User: The target is a sensor histidine kinase from Flavobacteriaceae.

Target sequence: MSELQLKALRFQMNPHFVFNSLSAIQYYIGENNFEASETYLVKFSKLIRQFFELSKENEISLATEISVLNNYLEIEKLRFKEKLNFTINIDEKLDKESITIPTMLLQPILENAVNHGGVFNKMDNGLITLNFVNISPLAFKVEIIDDGVGFVNTKKGHTRKLNLQMF

Starting antibody Fv, numbered sequentially along each chain: VH: EVQLVQSGAEVKKPGSSVKVSCKASGGLFVLFVINWVRQAPGQGLEWMGGIIPVLDAANYAQKFQGRVTITADESTSTAYMELSSLRSEDTAVYFCAREFFLLDLGMDIWGQGTMVTVSS VL: QSVLTQPPSASGTPGLRVTISCSGSSSNIGSNGVNWYQHLPGTAPKLLIHSNNQRPSGVPDRFSGSKSGTSASLAISGLQSEDEADYYCAAWDDSSNAWVFGGGTKLTVL

Computed backbone of the complex, before any changes:
């Protein structure tokens, strides 16, 4: 039972994210910033537990997926030392507790947006925007927008859109 | 620096149980997989099982299923291995070893080993 | 019987190269990374190689690993007297959901 779920967790977790998280914790320990290292460790541990529980399900509520996306972004915000910021906008018409989606459908897309990492490490602050937009009684859209402003005089935004059916 | 410090040697009678502790220092325990590996006299290394403390998820070698229980206490950064129904062939040095969760970096930190002798 | 097969012994001449073989199956070495451990009796094992050919920090570059199909090899160049030890290969085995070890190779430096 747990063996299969651990394999599923391995498929759901990006090894680069795990390695980067360990490196960030070690960095804060090396700086004697034990408050930051403990905060990072607690948030990372919470996210790992969420991924493990989600690996048991083929579909989850939209609310649960959004919670995971939020927790992931909070960790990345710590890694980028506040140079990464994000907002999550959810249409009031969406019943996020009742809508289901495939487990971890949105997570890899968000990770790709954050892995424009060189952009967020530059002198400008980066912004990621998640929009959950009602289209009809049977459909909604998810937009994941990164502003991509690595250099002041370059405007490279990316928008990733998914149209999803409500079942 | 991470160290794994194990409890001391034990002498046990057949049919009894032994519980060996493995305390991690240096932080990061929540990110570990703690493995238990034993070596009987004149024999090679044998994996018994391991635990992912953050998940409270333990896995056991088929040979030891039903006799071994591996647990962890995050608050004390300590893992435990309990082997029951001891036999003379369970006489061995028992090691705990850390690998990082999900990183495939191998068992890079080992405890000093705990000698368990089972004698009638 | 160990799941991975190693020669029980090997010998080498100081300054020269020695190799230690490790043979497994598609469910272990064929599908997963190979680790190598050095074990001096009375001490804890030490990780020499992970992921087939990666050296952890602090392991001399005279230790190298390789993998082909279901077989792996540890090579030690510039052999030194302190290299006299037992050497174990290990891999995760998908079919038994367990770490499996070779039987070990006792290396003698002559």
């Amino acid at each position: 039972m747990s063996e299969l779920q651990l394999k599923a967790l391995r498929f759901q977790m990006n090894p680069h994210f795990v390695f980067n998280s360990l490196s960030a914790i070690q960095y804060y320990i090396g700086e004697n910033n034990f408050e930051a290292s403990e905060t990072y460790l607690v948030k990372f541990s919470k996210l790992i537990r969420q991924f493990f529980e989600l690996s048991k399900e083929n579909e989850i509520s939209l609310a649960t997926e959004i919670s995971v996306l939020n927790n992931y972004l909070e960790i990345e915000k710590l890694r980028f030392k506040e140079k990464l910021n994000f907002t999550i906008n959810i249409d009031e018409k969406l019943d996020k507790e009742s809508i289901t989606i495939p487990t971890m459908l949105l997570q890899p897309i968000l990770e790709n947006a954050v892995n424009h990492g060189g952009v967020f490490n530059k002198m400008d602050n980066g912004l990621i925007t998640l929009n959950f937009v009602n289209i009809s009684p049977l459909a909604f859209k998810v937009e994941i927008i990164d502003d991509g402003v690595g250099f002041v005089n370059t405007k490279k935004g990316h928008t990733r859109k998914l149209n999803l059916q409500m079942f | 620096e991470v160290q794994l410090v194990q409890s001391g040697a034990e002498v046990k009678k057949p049919g009894s149980s032994v519980k060996v502790s493995c305390k991690a220092s240096g932080g990061l325990f929540v990110l570990f997989v703690i493995n238990w590996v034993r070596q009987a006299p004149g024999q090679g290394l044998e994996w018994m099982g391991g635990i992912i403390p953050v998940l409270d998820a333990a896995n056991y070698a088929q040979k030891f299923q039903g006799r071994v229980t591996i647990t962890a206490d995050e608050s004390t950064s300590t893992a435990y291995m309990e082997l029951s129904s001891l036999r003379s062939e369970d006489t061995a040095v028992y090691f705990c070893a850390r690998e990082f969760f999900l990183l495939d970096l191998g068992m890079d930190i080992w405890g000093q080993g705990t000698m368990v002798t089972v004698s009638s | 019987q160990s799941v991975l097969t190693q020669p029980p012994s090997a010998s080498g001449t100081p300054g020269l190269r020695v190799t230690i073989s490790c043979s497994g199956s598609s469910s272990n070495i064929g599908s997963n990374g190979v680790n190598w451990y050095q074990h001096l009796p009375g001490t804890a094992p030490k990780l020499l190689i992970h992921s087939n050919n990666q050296r952890p920090s602090g392991v001399p570059d005279r230790f190298s690993g390789s993998k082909s199909g279901t077989s792996a090899s540890l090579a030690i160049s510039g052999l030194q007297s302190e290299d006299e030890a037992d050497y174990y290969c290990a891999a995760w085995d998908d079919s038994s959901n367990a770490w499996v070890f070779g039987g070990g190779t006792k290396l003698t430096v002559l």

All structures and binding effects here are computed estimates, untested by experiment.

Does heavy Leu102Ile gain or lose affinity compared with the starting parent?

Model: It is predicted to lose affinity, so the parent stays. Heavy Leu102, in CDR-H3, rests against target Arg10, Met13 and Val18, whereas the variant cannot be placed reliably. Isoleucine is similarly hydrophobic but branches nearer the backbone, so shape probably matters here.

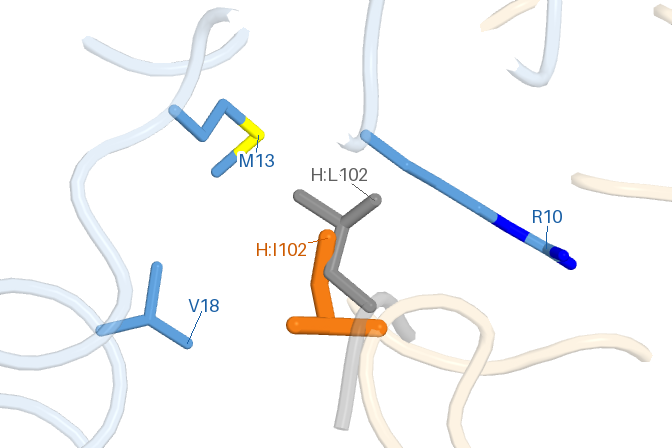
Heavy Leu102Ile beside target Arg10, Met13 and Val18, with the old side chain gray, the new one orange and the target's residues blue. Dashes in these pictures mark polar contacts in a single prediction; the discussion ignores those that don't recur across predictions.

User: I'm curious whether light Asn97Tyr holds the target more firmly.

Model: No, about as firmly in the prediction, and it is not kept. Light Asn97, in CDR-L3, touches and hydrogen-bonds to target Glu3. Tyrosine gives up that bond but lies against both Glu3 and Lys7, so broader contact may offset the loss.

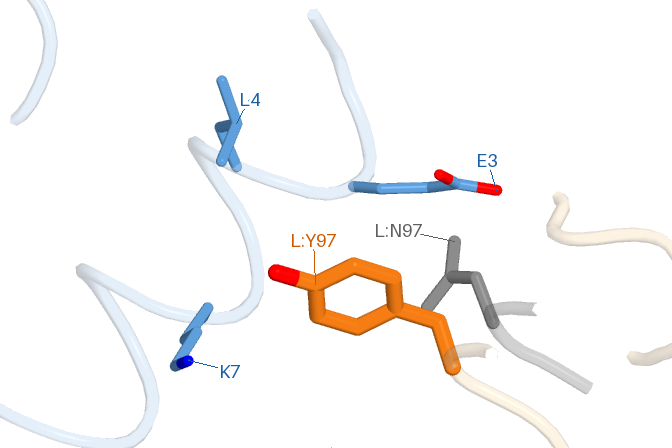
Light Asn97Tyr with target Glu3, Leu4 and Lys7.

User: Could heavy Leu31Gly weaken the interaction?

Model: Yes, weaker binding is predicted, and the parent stands. Heavy Leu31, in CDR-H1, nestles among target Leu22, Leu41 and Phe44. Glycine has no side chain to cover this hydrophobic patch and may loosen the loop; no dependable complex emerges.

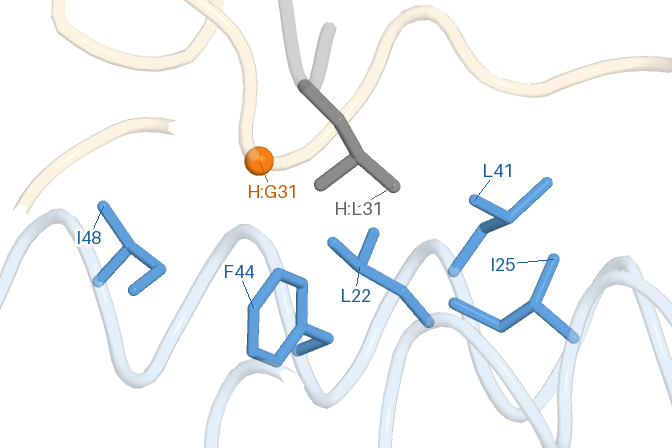
Heavy Leu31Gly with target Leu22, Ile25, Leu41, Phe44 and Ile48.

User: Describe how heavy Leu55Trp binds compared with the parent.

Model: It is modelled to bind more weakly and is dropped. Heavy Leu55, in CDR-H2, fits against target Ile48, Arg49 and Phe52. The variant's placement is uncertain, but tryptophan's large, rigid ring may not fit where leucine does.

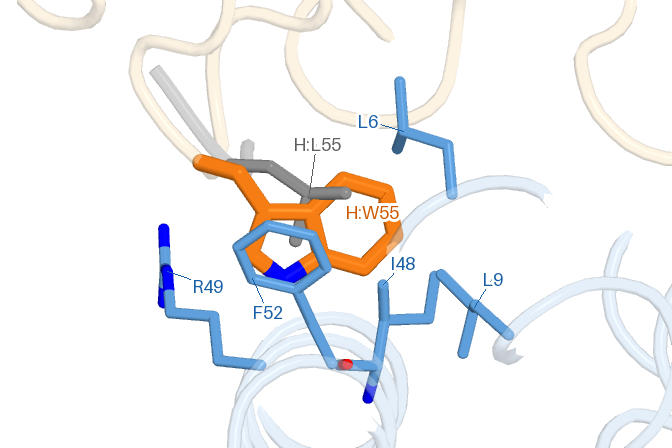
Heavy Leu55Trp, overlaid on the parent's pose, with target Leu9, Ile48, Arg49 and Phe52.

User: Does heavy Leu55Arg make a better binder?

Model: No, a worse one by prediction, again without a reliable arrangement. Arginine would bring positive charge to the hydrophobic Ile48 and Phe52, next to the target's own Arg49. Both replacements suggest a preference for a medium-sized nonpolar side chain, and leucine remains.

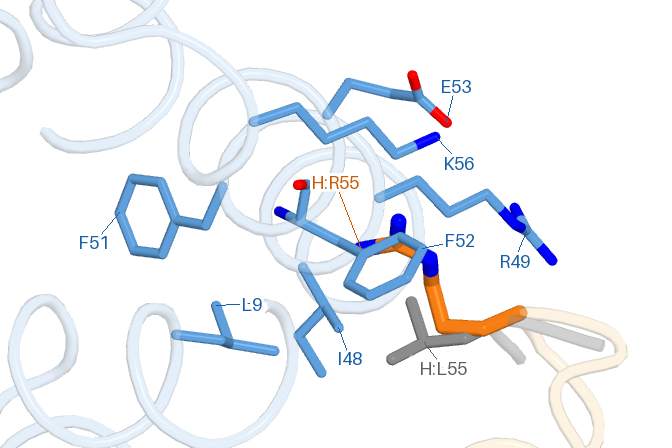
Heavy Leu55Arg, overlaid on the parent's pose, with target Ile48, Arg49, Phe52 and their neighbors.

User: Explain whether heavy Asp104Pro gains or loses affinity.

Model: It loses predicted affinity and is set aside. Heavy Asp104 has no consistent target contact, and the variant cannot be positioned with confidence, so contacts don't explain this. Proline restricts the backbone and could distort CDR-H3, displacing the hydrophobic residues just before it.

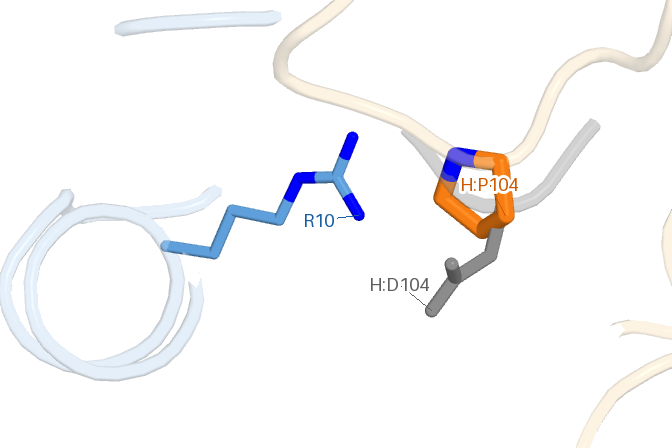
Heavy Asp104Pro near target Arg10.

User: Does heavy Leu31Ile/Phe101Pro/Leu103Ile leave the target more firmly bound?

Model: No, less firmly according to the model, so the parent is unchanged. Besides Leu31's patch, this design alters two CDR-H3 contacts: heavy Phe101 on target Leu9 and Ile48, and heavy Leu103 on target Val18, Phe19 and Leu22. No trustworthy pose results. Altered branching or proline's constraint could be responsible, but their effects cannot be separated.

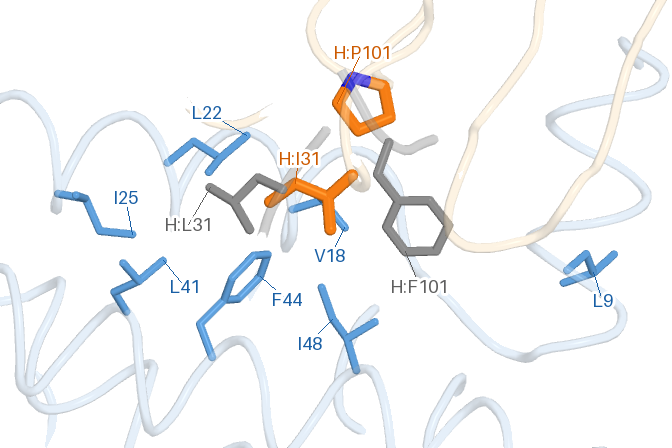
Heavy Leu31Ile and Phe101Pro with target Leu9, Leu22, Leu41, Phe44 and Ile48 among the residues drawn.

User: Could heavy Val30Leu/Phe100Trp/Leu103Trp weaken the interaction?

Model: Yes, the prediction is weaker, and none is kept. In the parent, heavy Val30 meets target Leu41, heavy Phe100 meets Leu22, and heavy Leu103 covers Val18, Phe19 and Leu22. All three grow, and the complex becomes uncertain. Crowding is plausible, though no single substitution can be blamed.

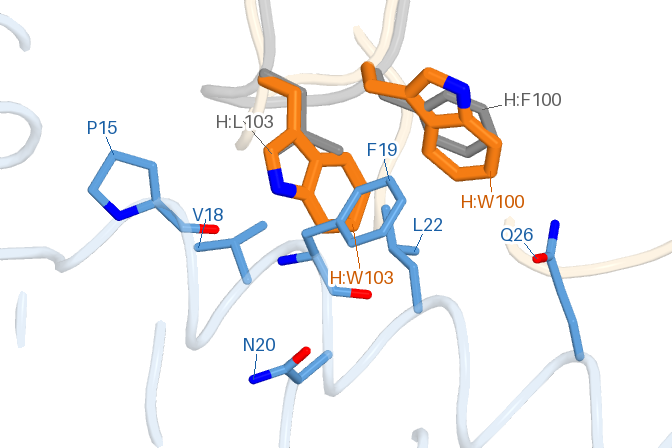
Heavy Phe100Trp and Leu103Trp, overlaid on the parent's pose, with target Val18, Phe19, Leu22 and nearby residues.

User: How does heavy Gly26Asn bind compared with the parent?

Model: It is predicted to bind much more tightly and becomes the parent. Heavy Gly26, in CDR-H1, has no lasting target contact, while asparagine reaches target Ile29. Elsewhere, heavy Phe101 picks up target Leu6, and light Trp92 picks up target Glu3. One small contact seems insufficient for so large a gain; replacing flexible glycine may also settle the loop and reseat the antibody.

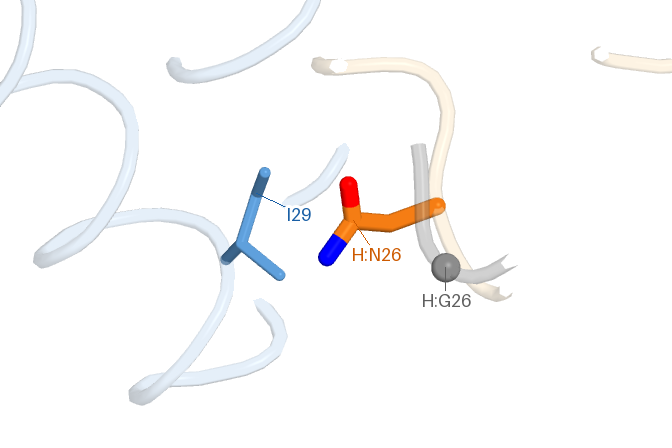
Heavy Gly26Asn beside target Ile29.

User: Does light Asn97Asp improve this binder?

Model: No, predicted binding is about the same, so the parent stays. Light Asn97 now only grazes target Glu3, and aspartate puts a second negative charge nearby. Heavy Leu55 meanwhile gains contact with target Met1. That may compensate, or solvent may soften the repulsion.

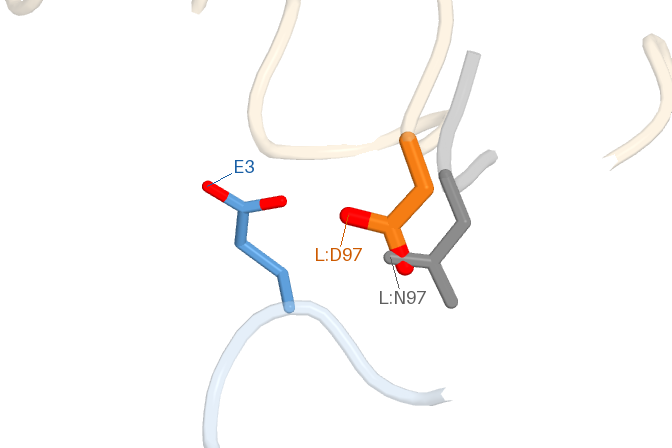
Light Asn97Asp near target Glu3.

User: Does heavy Leu55Ile/Phe101Leu/Leu102Glu gain or lose affinity?

Model: It is expected to lose a great deal and is discarded. In this parent, heavy Leu55 touches target Phe52, while heavy Phe101 lies on target Leu6 and Leu9 and makes a backbone hydrogen bond with Arg10. Heavy Leu102 sits among target Leu9, Met13, Val18 and Ile48. The variant has no dependable pose. Burying glutamate in that nonpolar pocket would be costly, but the other substitutions may contribute.

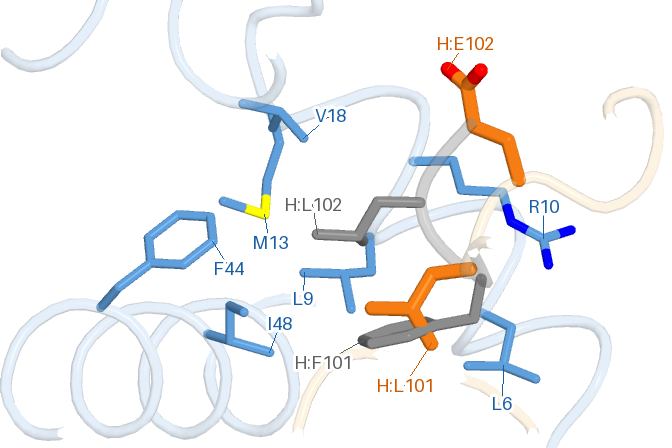
Heavy Phe101Leu and Leu102Glu, overlaid on the parent's pose, with target Leu6, Leu9, Met13, Val18, Ile48 and their neighbors.

User: I'm curious whether heavy Ile52Val with light Trp92Gly/Asn97Asp grips more firmly.

Model: Yes, more firmly in the model, and all three carry into the new parent. Heavy Val52 keeps isoleucine's contact with target Leu6. Light Gly92 gives up tryptophan's contact with target Glu3, while light Asp97 now lies against target Ser2 and Glu3 and hydrogen-bonds to the backbone of Glu3 and Leu4.

Heavy Asn59 also gains a hydrogen bond to Glu3, and light Asn32 and the backbone of light Ser31 bond to target Lys7. Heavy framework Glu74 loses its salt bridge with target Arg49. Removing bulk may let these polar groups approach, but Asn97Asp alone makes little difference, and the credit belongs to the combination.

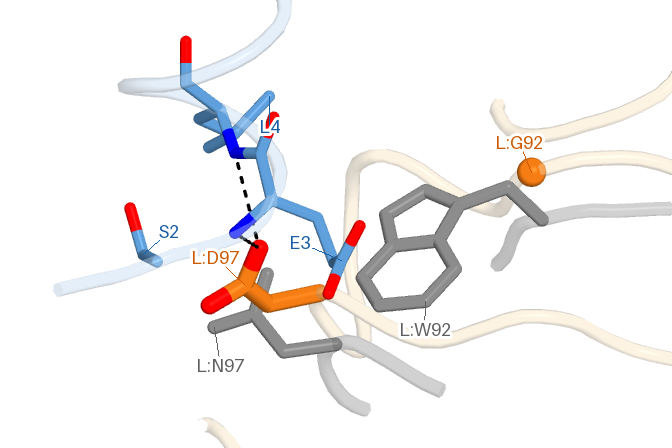
Light Trp92Gly and Asn97Asp with target Ser2, Glu3 and Leu4.

User: Could heavy Gly27Asp weaken the interaction?

Model: Yes, the predicted loss is large, and glycine stays. Heavy Gly27, in CDR-H1, only brushes target Leu41, and the variant has no reliable placement. Aspartate may press a charge against that hydrophobic surface or disturb a backbone shape that needs glycine.

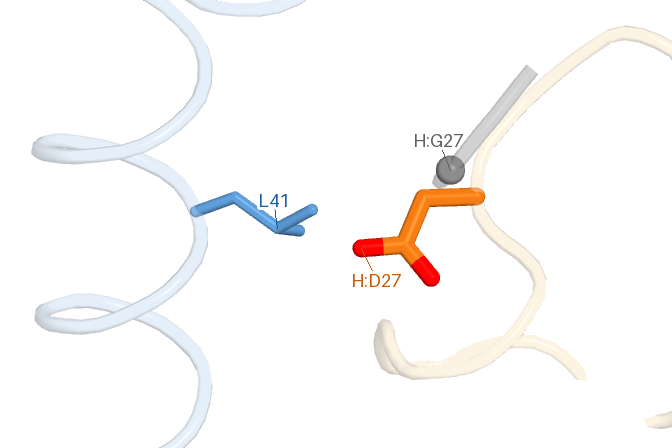
Heavy Gly27Asp, overlaid on the parent's pose, near target Leu41.

User: Describe how light Trp99Lys binds compared with the parent.

Model: It is modelled to bind about equally and is not adopted. Light Trp99, in CDR-L3, has only marginal contact with target Glu3, whereas lysine forms a salt bridge with it. The cost of shedding water from both charges may cancel their attraction.

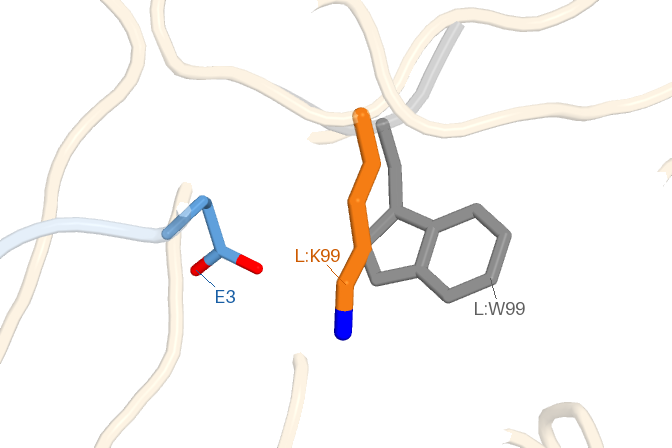
Light Trp99Lys beside target Glu3.

User: Which design is best overall, and what does this target want?

Model: The best carries heavy Gly26Asn/Ile52Val and light Trp92Gly/Asn97Asp. Its predicted binding is far better than the start's, with moderate confidence in the interface.

Final sequence: VH: EVQLVQSGAEVKKPGSSVKVSCKASNGLFVLFVINWVRQAPGQGLEWMGGIVPVLDAANYAQKFQGRVTITADESTSTAYMELSSLRSEDTAVYFCAREFFLLDLGMDIWGQGTMVTVSS VL: QSVLTQPPSASGTPGLRVTISCSGSSSNIGSNGVNWYQHLPGTAPKLLIHSNNQRPSGVPDRFSGSKSGTSASLAISGLQSEDEADYYCAAGDDSSDAWVFGGGTKLTVL

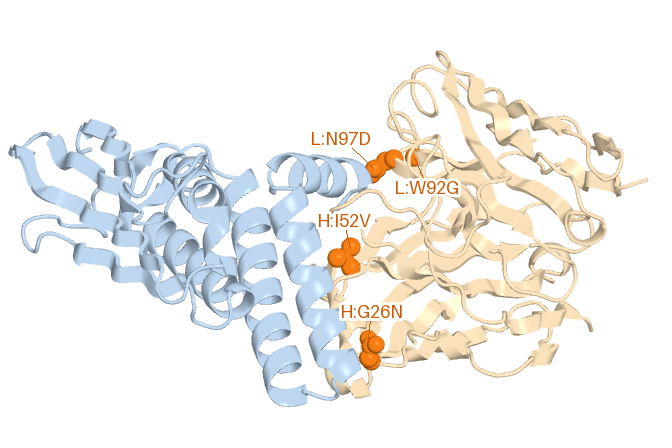
The whole final complex, target pale blue and binder pale orange, with side chains that differ from the start as orange spheres.

The predictions favor hydrophobic heavy-chain loops fitted to the target's helices. In CDR-H3, Phe100, Phe101, Leu102 and Leu103 cover target Leu6, Leu9, Met13, Val18, Phe19, Leu22 and Ile48. Heavy Leu28, Val30 and Leu31 meet target Ile25, Ile29, Leu41 and Phe44, while heavy Val54 and Leu55 lie by target Arg49 and Phe52. Leucine is preferred over the replacements tried at heavy 31, 55 and 102, asparagine over glycine at heavy 26, and glycine over aspartate at heavy 27.

Around target Glu3, Leu4 and Lys7, the models favor polar partners: heavy Asn59 and light Asn32, Asp94 and Asp97. This edge tolerates change, though an added salt bridge need not help. The predictions argue against charge, extra bulk or lost side chains in the hydrophobic center, and against proline in CDR-H3.